# Minibinder mutations against ribonuclease VapC

The target was ribonuclease VapC from the Terrabacteria group.

Target sequence: MTYLFDTDRAADWLNGRADARQLVTRLLPTGIAISAVSYAEIVEGILGGRDPAREEEGFQTFLRAIPVLGIDAAIARRTGELRLDLRRRGLGVNHRALDLFVAATALEHGLTLVTRNTRHYRDVPGLTLYQDA

Starting minibinder: SKEELLADAAKRFPKSSPVYQFLLRLVEAKPGESVAPPKGVTDPATREYMSDFLARLVEVPRNQ

The two are predicted to dock like this:
């Protein structure tokens, strides 16, 4: 397990976007996971979408190859540490509260975060961001 | 269909191979199970096949 997909990349794949398909082609053999935060956000999109039953089936099939990493006490503690560190540096935390749980998940599992939204994570110490070539 | 996807995979990979076994387990996985991909797959065509298989499996809803 090497990569953590953020919600945007997982959703892009589920929607059939060519760039997300190329990422999975490249990264799946090394191991891809999603966080519990991304699970919740994808479920929200499915239940608010056009065909929830079919979209749910697709999501469950995707999860056969891409496990969900839960939030345990270690991840929750790491999130609190990140929030305090960023706050002491004068940086915003409230607008990205869920993103900091994603970052903590990546840090606790030693994963490289794969996201389109690198600006939200660039200031998180120790976090490795996937650089798409 | 799921059967057609596996039949196509069997043409490309021995059924004893780690790649075929991964694809078989993807088809057979139960709710809540996740299947680890085989380690050390570096061949680009094989990586593309594995990724395409997953994508095609997501699009096979009519048997459920």
């Amino acid at each position: 397990m090497t990569y953590l997909f953020d919600t945007d990349r997982a959703a892009d794949w589920l929607n059939g976007r060519a760039d997300a398909r190329q990422l999975v082609t490249r990264l799946l053999p090394t191991g891809i996971a999603i966080s519990a935060v991304s699970y919740a956000e994808i479920v929200e999109g499915i239940l608010g979408g056009r065909d929830p039953a079919r979209e749910e089936e697709g999501f469950q099939t995707f999860l056969r190859a891409i496990p969900v990493l839960g939030i345990d006490a270690a991840i929750a503690r790491r999130t609190g540490e990140l929030r305090l560190d960023l706050r002491r540096r004068g940086l915003g935390v409230n607008h990205r509260a869920l993103d900091l749980f994603v970052a903590a998940t990546a840090l606790e599992h030693g994963l490289t975060l794969v996201t389109r939204n690198t600006r939200h994570y660039r200031d998180v110490p120790g976090l490795t961001l996937y650089q798409d070539a | 269909s799921k059967e057609e996807l596996l039949a196509d995979a069997a043409k490309r990979f021995p059924k004893s191979s780690p790649v075929y076994q991964f694809l078989l387990r993807l088809v057979e996985a139960k709710p809540g199970e996740s299947v680890a991909p085989p380690k050390g797959v570096t061949d680009p065509a094989t990586r593309e096949y594995m990724s395409d298989f997953l994508a095609r499996l997501v699009e096979v809803p009519r048997n459920q």

All structures and effects described here were computed, not measured, with each outcome resting on how a structure prediction rated the interface.

## The loop and the end of helix 2

P31R, in the binder loop between helices 2 and 3, was predicted to leave binding essentially unchanged. The proline had no consistent contact with the target, whereas the arginine formed salt bridges with target E56 and E57 and lay against Q60. Charge pairs at an exposed edge must compete with water, which may be why they brought no gain. The starting sequence remained the working design.

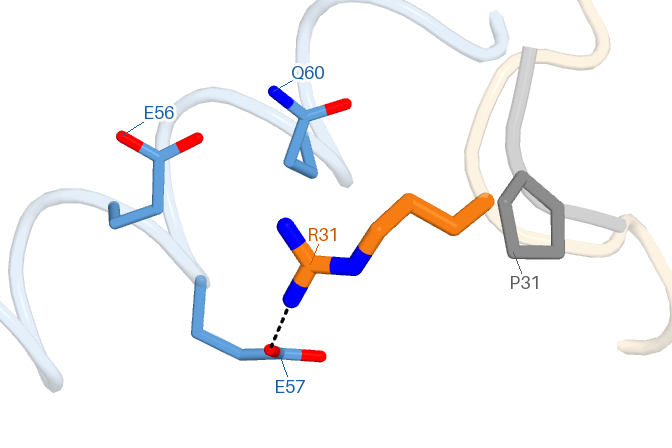
P31R near target E56, E57 and Q60, with the old side chain in gray, the new one in orange and target residues in blue. Only one of the repeated predictions is pictured each time, with dashes for its possible hydrogen bonds; the discussion ignores those that don't recur across predictions.

L26Q, in binder helix 2, was expected to reduce affinity sharply. The leucine had rested against target R64 and A65 while its backbone hydrogen-bonded to R64. The mutant could not be placed reliably on the target, so its contacts were unknown. A polar amide was probably a poor substitute against an alanine and the hydrocarbon stem of an arginine, and the leucine stayed.

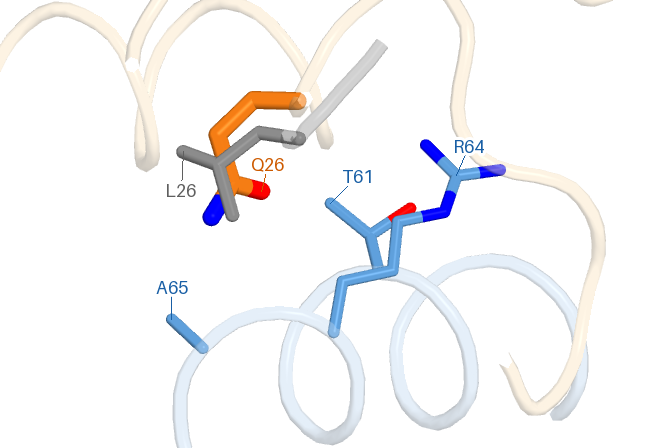
L26Q with target T61, R64 and A65.

## Helix 3 against the target helices

S51L, in binder helix 3, was predicted to destabilize the complex severely. The serine had sat against target T25 and hydrogen-bonded to it, while the mutant yielded no trustworthy binding arrangement. Leucine has no hydroxyl and needs much more room, so either the missing bond or crowding could have been responsible. The mutation was dropped.

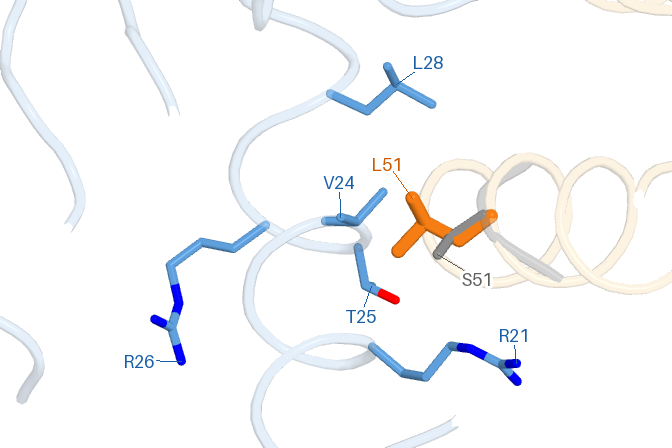
S51L, with the mutant overlaid on the earlier design's pose, beside target R21, V24, T25, R26 and L28.

The L54I mutant underperformed in silico and was also set aside. Binder L54 had made nonpolar contact with target W13 and A65, but with isoleucine the binder's placement became uncertain. The two residues are equally large and similarly hydrophobic, which suggested that shape mattered. Isoleucine branches closer to the backbone, and may have fitted this surface or the helix less comfortably.

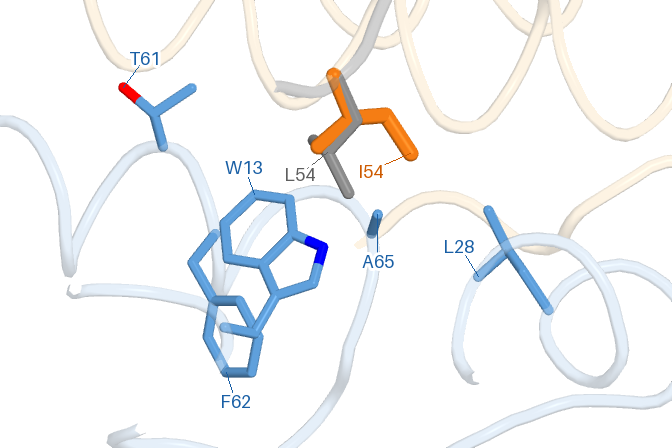
L54I with target W13, L28, T61, F62 and A65.

R47M, earlier in helix 3, was predicted to improve binding greatly. The binder's arginine had hydrogen-bonded to the backbone of target R26 and leaned on P29. Methionine gave up that bond but lay against both R26 and P29, and binder K2 no longer sat near the like charge of target R64. A flexible, uncharged chain plausibly suited the proline ring and arginine stem better than another positive residue did. This mutant became the working design.

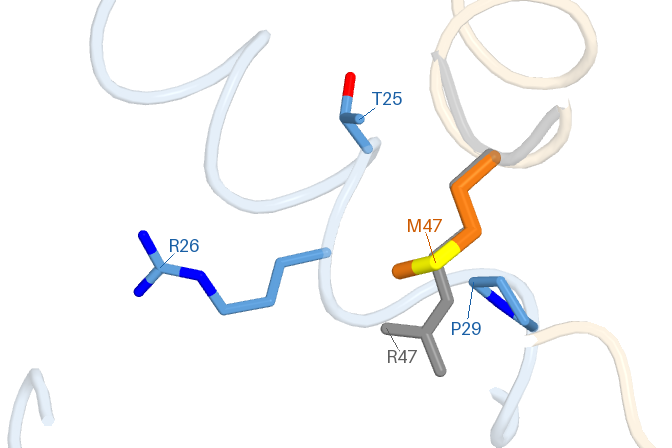
R47M with target T25, R26 and P29.

M47A, at the same position, was expected to reduce affinity relative to the methionine. Alanine only grazed target T25 and P29, losing the close fit against R26 and P29, and binder K2 again approached target R64. Since alanine is also uncharged, the methionine's advantage over it probably came from being long enough to cover the patch. M47 was retained.

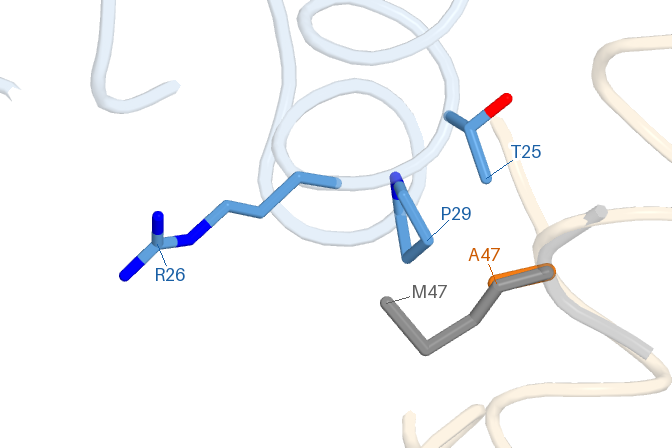
M47A with target T25, R26 and P29.

Next door, E48Q made no appreciable difference in silico. The binder's glutamate had only brushed target T25, and the glutamine settled more closely against it, but binder S51 lost its hydrogen bond to the T25 backbone. The gain and loss may have offset each other, or both may have been minor. The working design kept E48.

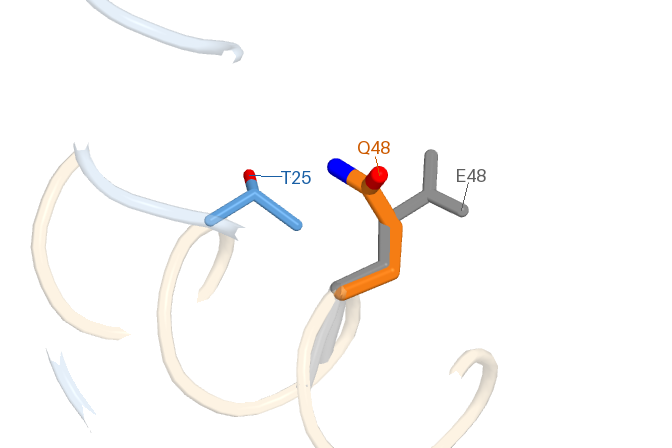
E48Q with target T25.

## The loop near target P29, and helix 1

V41Y, in the binder loop, was predicted to impair binding badly and was not kept. Valine and tyrosine alike made only glancing contact with target P29, and the mutant even gained a backbone hydrogen bond between binder E59 and target R54. These contacts did not explain the loss. One possibility was that the large ring disturbed the loop's own shape.

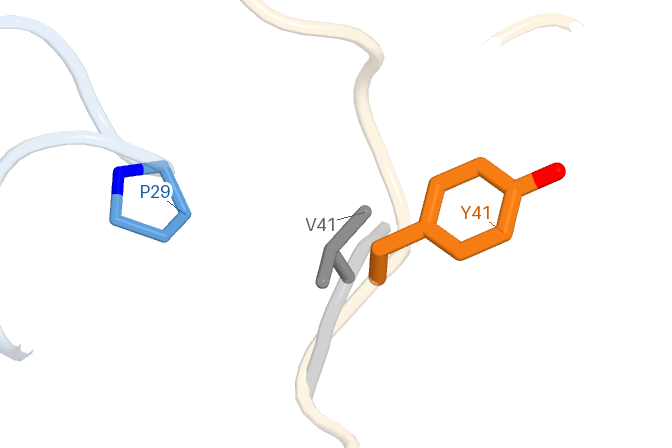
V41Y with target P29.

P37F, in the same loop, underperformed by a wide margin in silico. Phenylalanine lay against target L28 and P29, as the proline had. Elsewhere, however, binder M47 lost its contact with target R26, and binder S51 lost its hydrogen bond to the T25 backbone. Replacing a compact, rigid residue with a bulky one may have nudged the start of helix 3 out of place. The proline stayed.

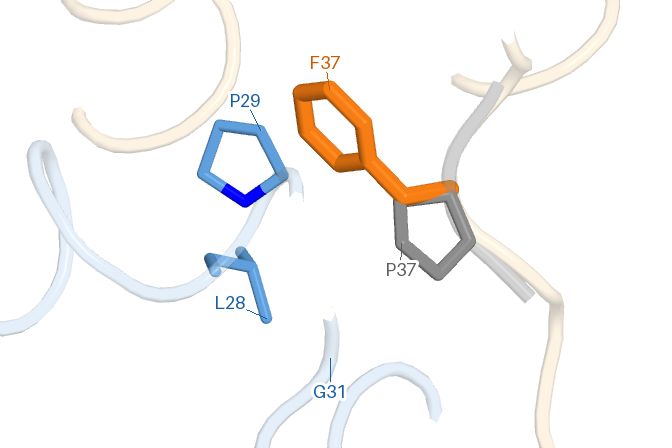
P37F with target L28, P29 and G31.

K2D, at the start of binder helix 1, was expected to enhance affinity. Neither residue had a persistent contact with the target, so the contacts offered no direct explanation. The lysine had been near target R64 in the starting design and the M47A mutant, and reversing its charge may have eased a longer-range repulsion. Aspartate also tends to suit the first turn of a helix. The working design now carried K2D and R47M.

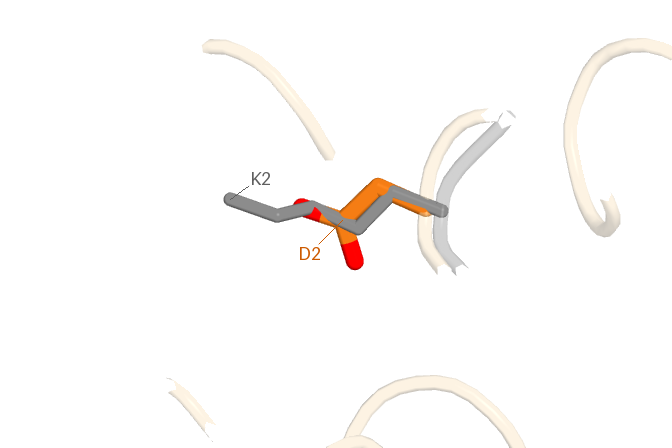
K2D, with no target residue close enough to be drawn.

V41A, back in the loop, was predicted to destabilize the complex. Alanine skimmed target P29 much as valine had, so again the interface contacts did not account for the result. With both a larger and a smaller side chain disfavored, V41 seemed more likely to support the loop's structure than to grip the target. It was left in place.

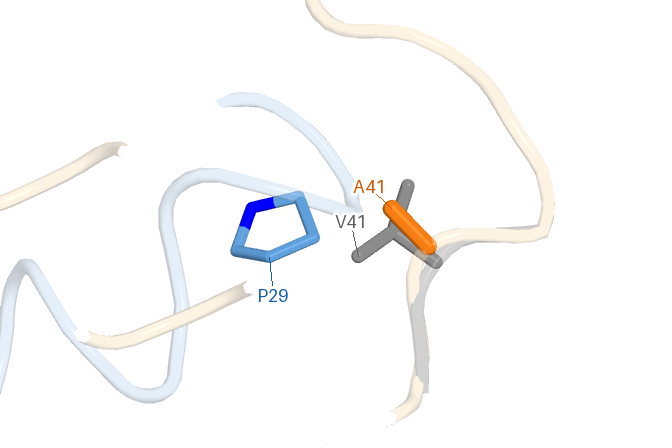
V41A with target P29.

## The ends of helices 2 and 3

P61N, near the end of binder helix 3, was predicted to stabilize the complex substantially. The proline had no lasting target contact, whereas asparagine hydrogen-bonded to target T61. Binder R62 also shifted away from target E57 and R64 and hydrogen-bonded to the backbone of target L14, although this brought it near the positive R21. Binder L54 gained contact with target F62.

Proline lacks the backbone NH that a helix needs, so its removal may have let this end of the helix settle against the target. P61N joined K2D and R47M in the working design.

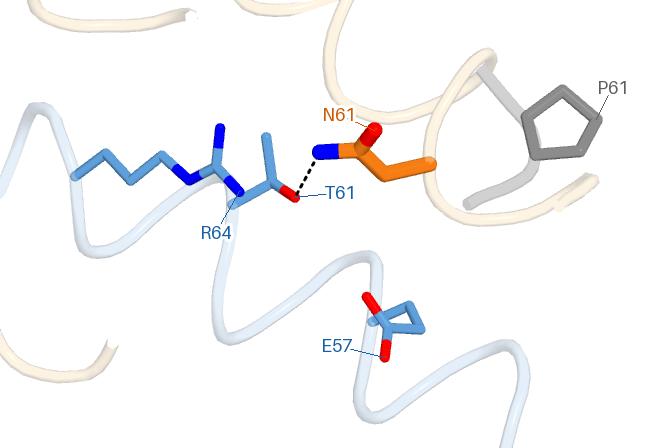
P61N with target E57, T61 and R64.

L26Q, made this time in the updated working design, was expected to reduce affinity. Binder Q26 kept the backbone hydrogen bond to target R64 but lost the leucine's side-chain contacts with R64 and A65. Binder R62 also moved away from the like charge of target R21, which did not make up the difference. The penalty was milder than in the starting design, perhaps because the rest of the interface now held the binder in place. L26 was kept.

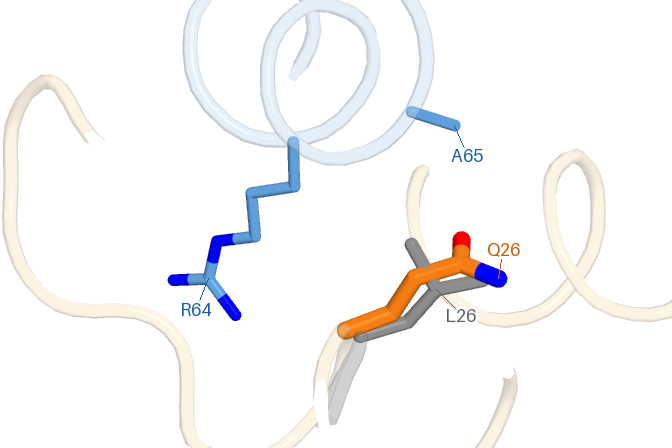
L26Q with target R64 and A65.

## Polar residues along helix 3

E59K was predicted to have little effect on binding. The binder's glutamate had formed a salt bridge with target R54, while the lysine found no regular partner. Binder L54 and V58 also lost contact with target F62. Tolerance of a full charge reversal suggested that this salt bridge contributed little, and that the F62 contacts were not essential either. The working design was unchanged.

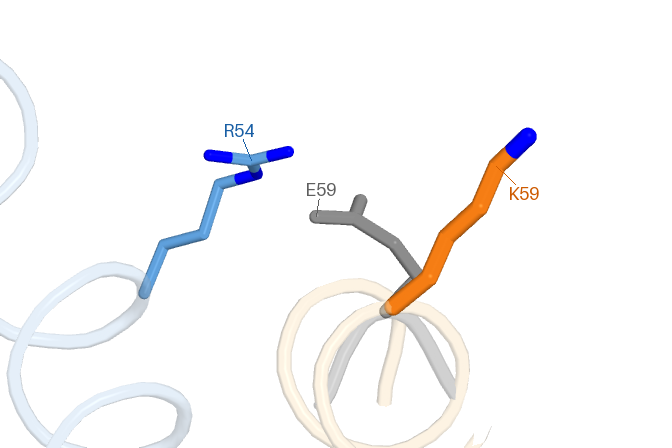
E59K with target R54.

The E48D mutant performed about as well as the working design in silico and was not adopted. The shorter aspartate, like the glutamate, made only marginal contact with target T25. Together with E48Q, this suggested that binder position 48 lay on the rim of the interface, where neither charge nor exact length mattered much.

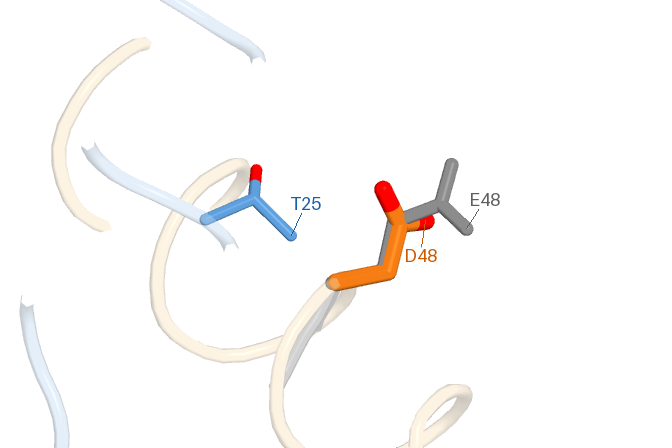
E48D with target T25.

R62D was expected to reduce affinity drastically. Binder R62 had formed a salt bridge with target E55, hydrogen-bonded to the L14 backbone and rested against target R54 and G58. Aspartate retained only the contact with R54. Further away, binder V27 lost its backbone hydrogen bond to target R64, binder L54 lost contact with target F62, and binder A55 with target W13.

The arginine had been close to the positive target residues R21 and R54, so an acid might have looked attractive here. Its reach and its pairing with E55 and the L14 backbone apparently outweighed that repulsion, and it was retained.

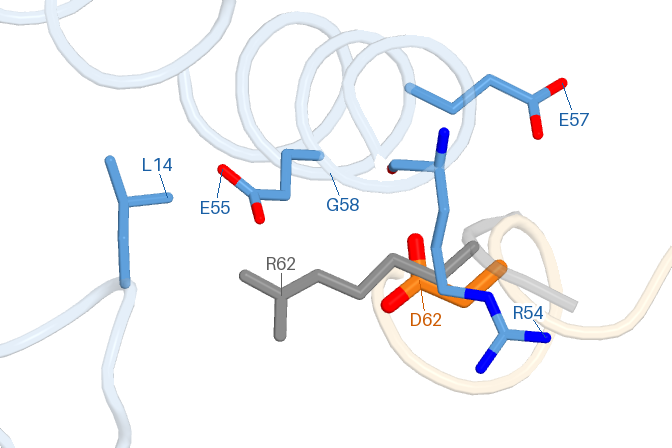
R62D with target L14, R54, E55, E57 and G58.

N61Q left the predicted stability of the complex about the same. The binder's glutamine lay against target T61 and R64 instead of making the asparagine's hydrogen bond to T61. That bond was therefore probably replaceable, which fitted the idea that much of the P61N gain had come from removing proline. The working design kept N61.

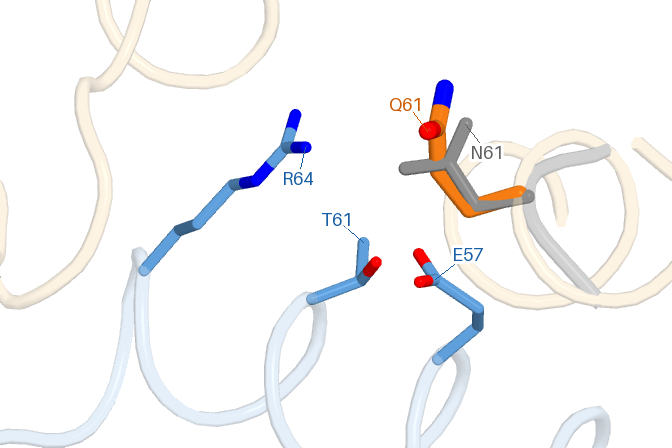
N61Q with target E57, T61 and R64.

## The surface around target W13 and A65

L54E was predicted to impair binding severely. Binder L54 had nestled against target W13, F62 and A65, and glutamate kept only the W13 contact. Binder R62 also drew away from target R21. Burying a carboxylate among nonpolar groups costs it its water with no opposite charge in return, a likely reason for the loss. Given the L54I result, the site appeared to favor both the hydrophobicity and the shape of leucine, which was kept.

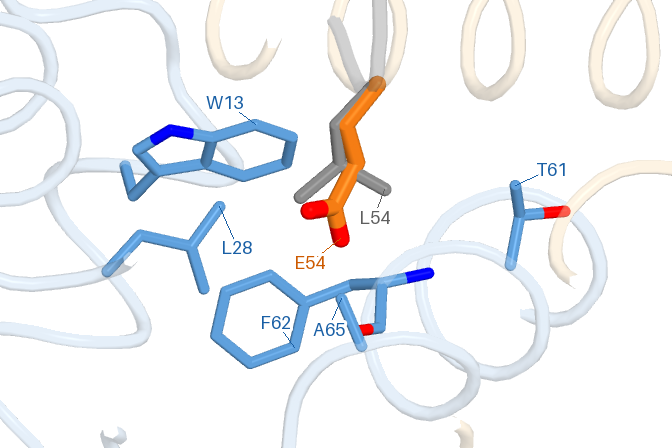
L54E with target W13, L28, T61, F62 and A65.

The L26G mutant underperformed in silico and was discarded. Glycine at this binder position preserved the backbone hydrogen bond to target R64 but had no side chain to cover R64 and A65, and binder L54 lost contact with target F62. Glycine may also have loosened helix 2. As with glutamine, the backbone bond alone seemed unable to replace the leucine's nonpolar contact.

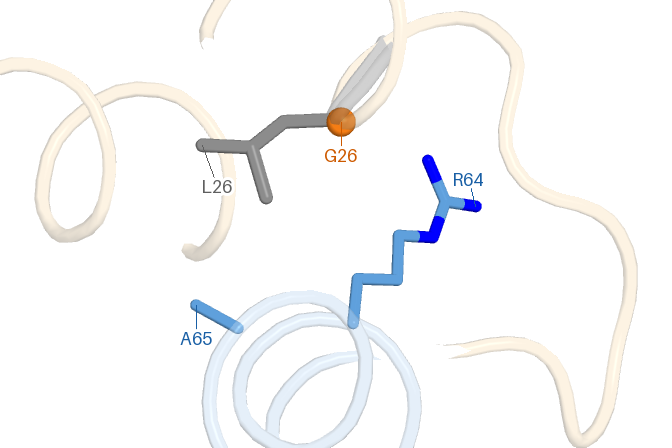
L26G with target R64 and A65.

## What the predictions favor against VapC

The best design overall carried K2D, R47M and P61N. It had a confidently modelled interface and was predicted to bind far better than the starting minibinder.

Final sequence: SDEELLADAAKRFPKSSPVYQFLLRLVEAKPGESVAPPKGVTDPATMEYMSDFLARLVEVNRNQ

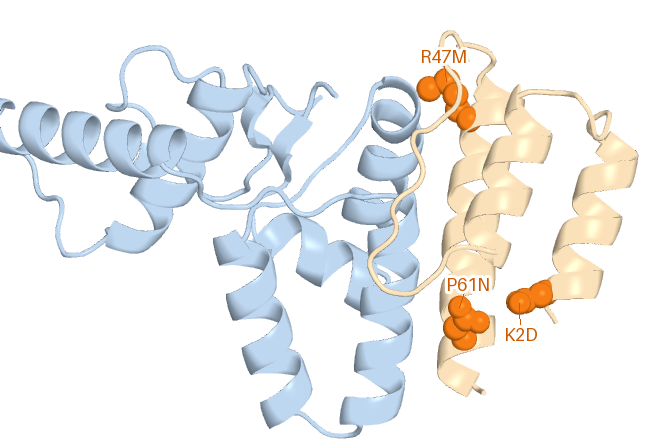
The whole final complex, with the target in pale blue, the binder in pale orange and the side chains that differ from the start as orange spheres.

The predictions favor a nonpolar center, with leucine at binder position 54 against target W13, F62 and A65, and leucine at 26 against target R64 and A65. Binder A55, L57 and V58 extended this surface over target W13 and T61, although they were never mutated. Target R64 also served as a partner for backbone hydrogen bonds from binder L26, V27 and V35.

On one flank, the predictions favor a long, uncharged methionine at binder position 47 over target R26 and P29, a small polar serine at 51 against target T25, and proline and valine at loop positions 37 and 41. On the other, they favor an amide side chain over proline at 61, and arginine at 62 reaching target E55 and the L14 backbone. Away from direct contact, aspartate was preferred to lysine at binder position 2.

The changes to avoid, by these predictions, are extra bulk at binder positions 37, 41 and 51, trimming at 26, 41 and 47, polar replacements for the two central leucines, isoleucine at 54 and an acid at 62. Binder positions 31, 48 and 59 tolerated the substitutions tried, and making or breaking salt bridges at 31 and 59 did little to predicted binding.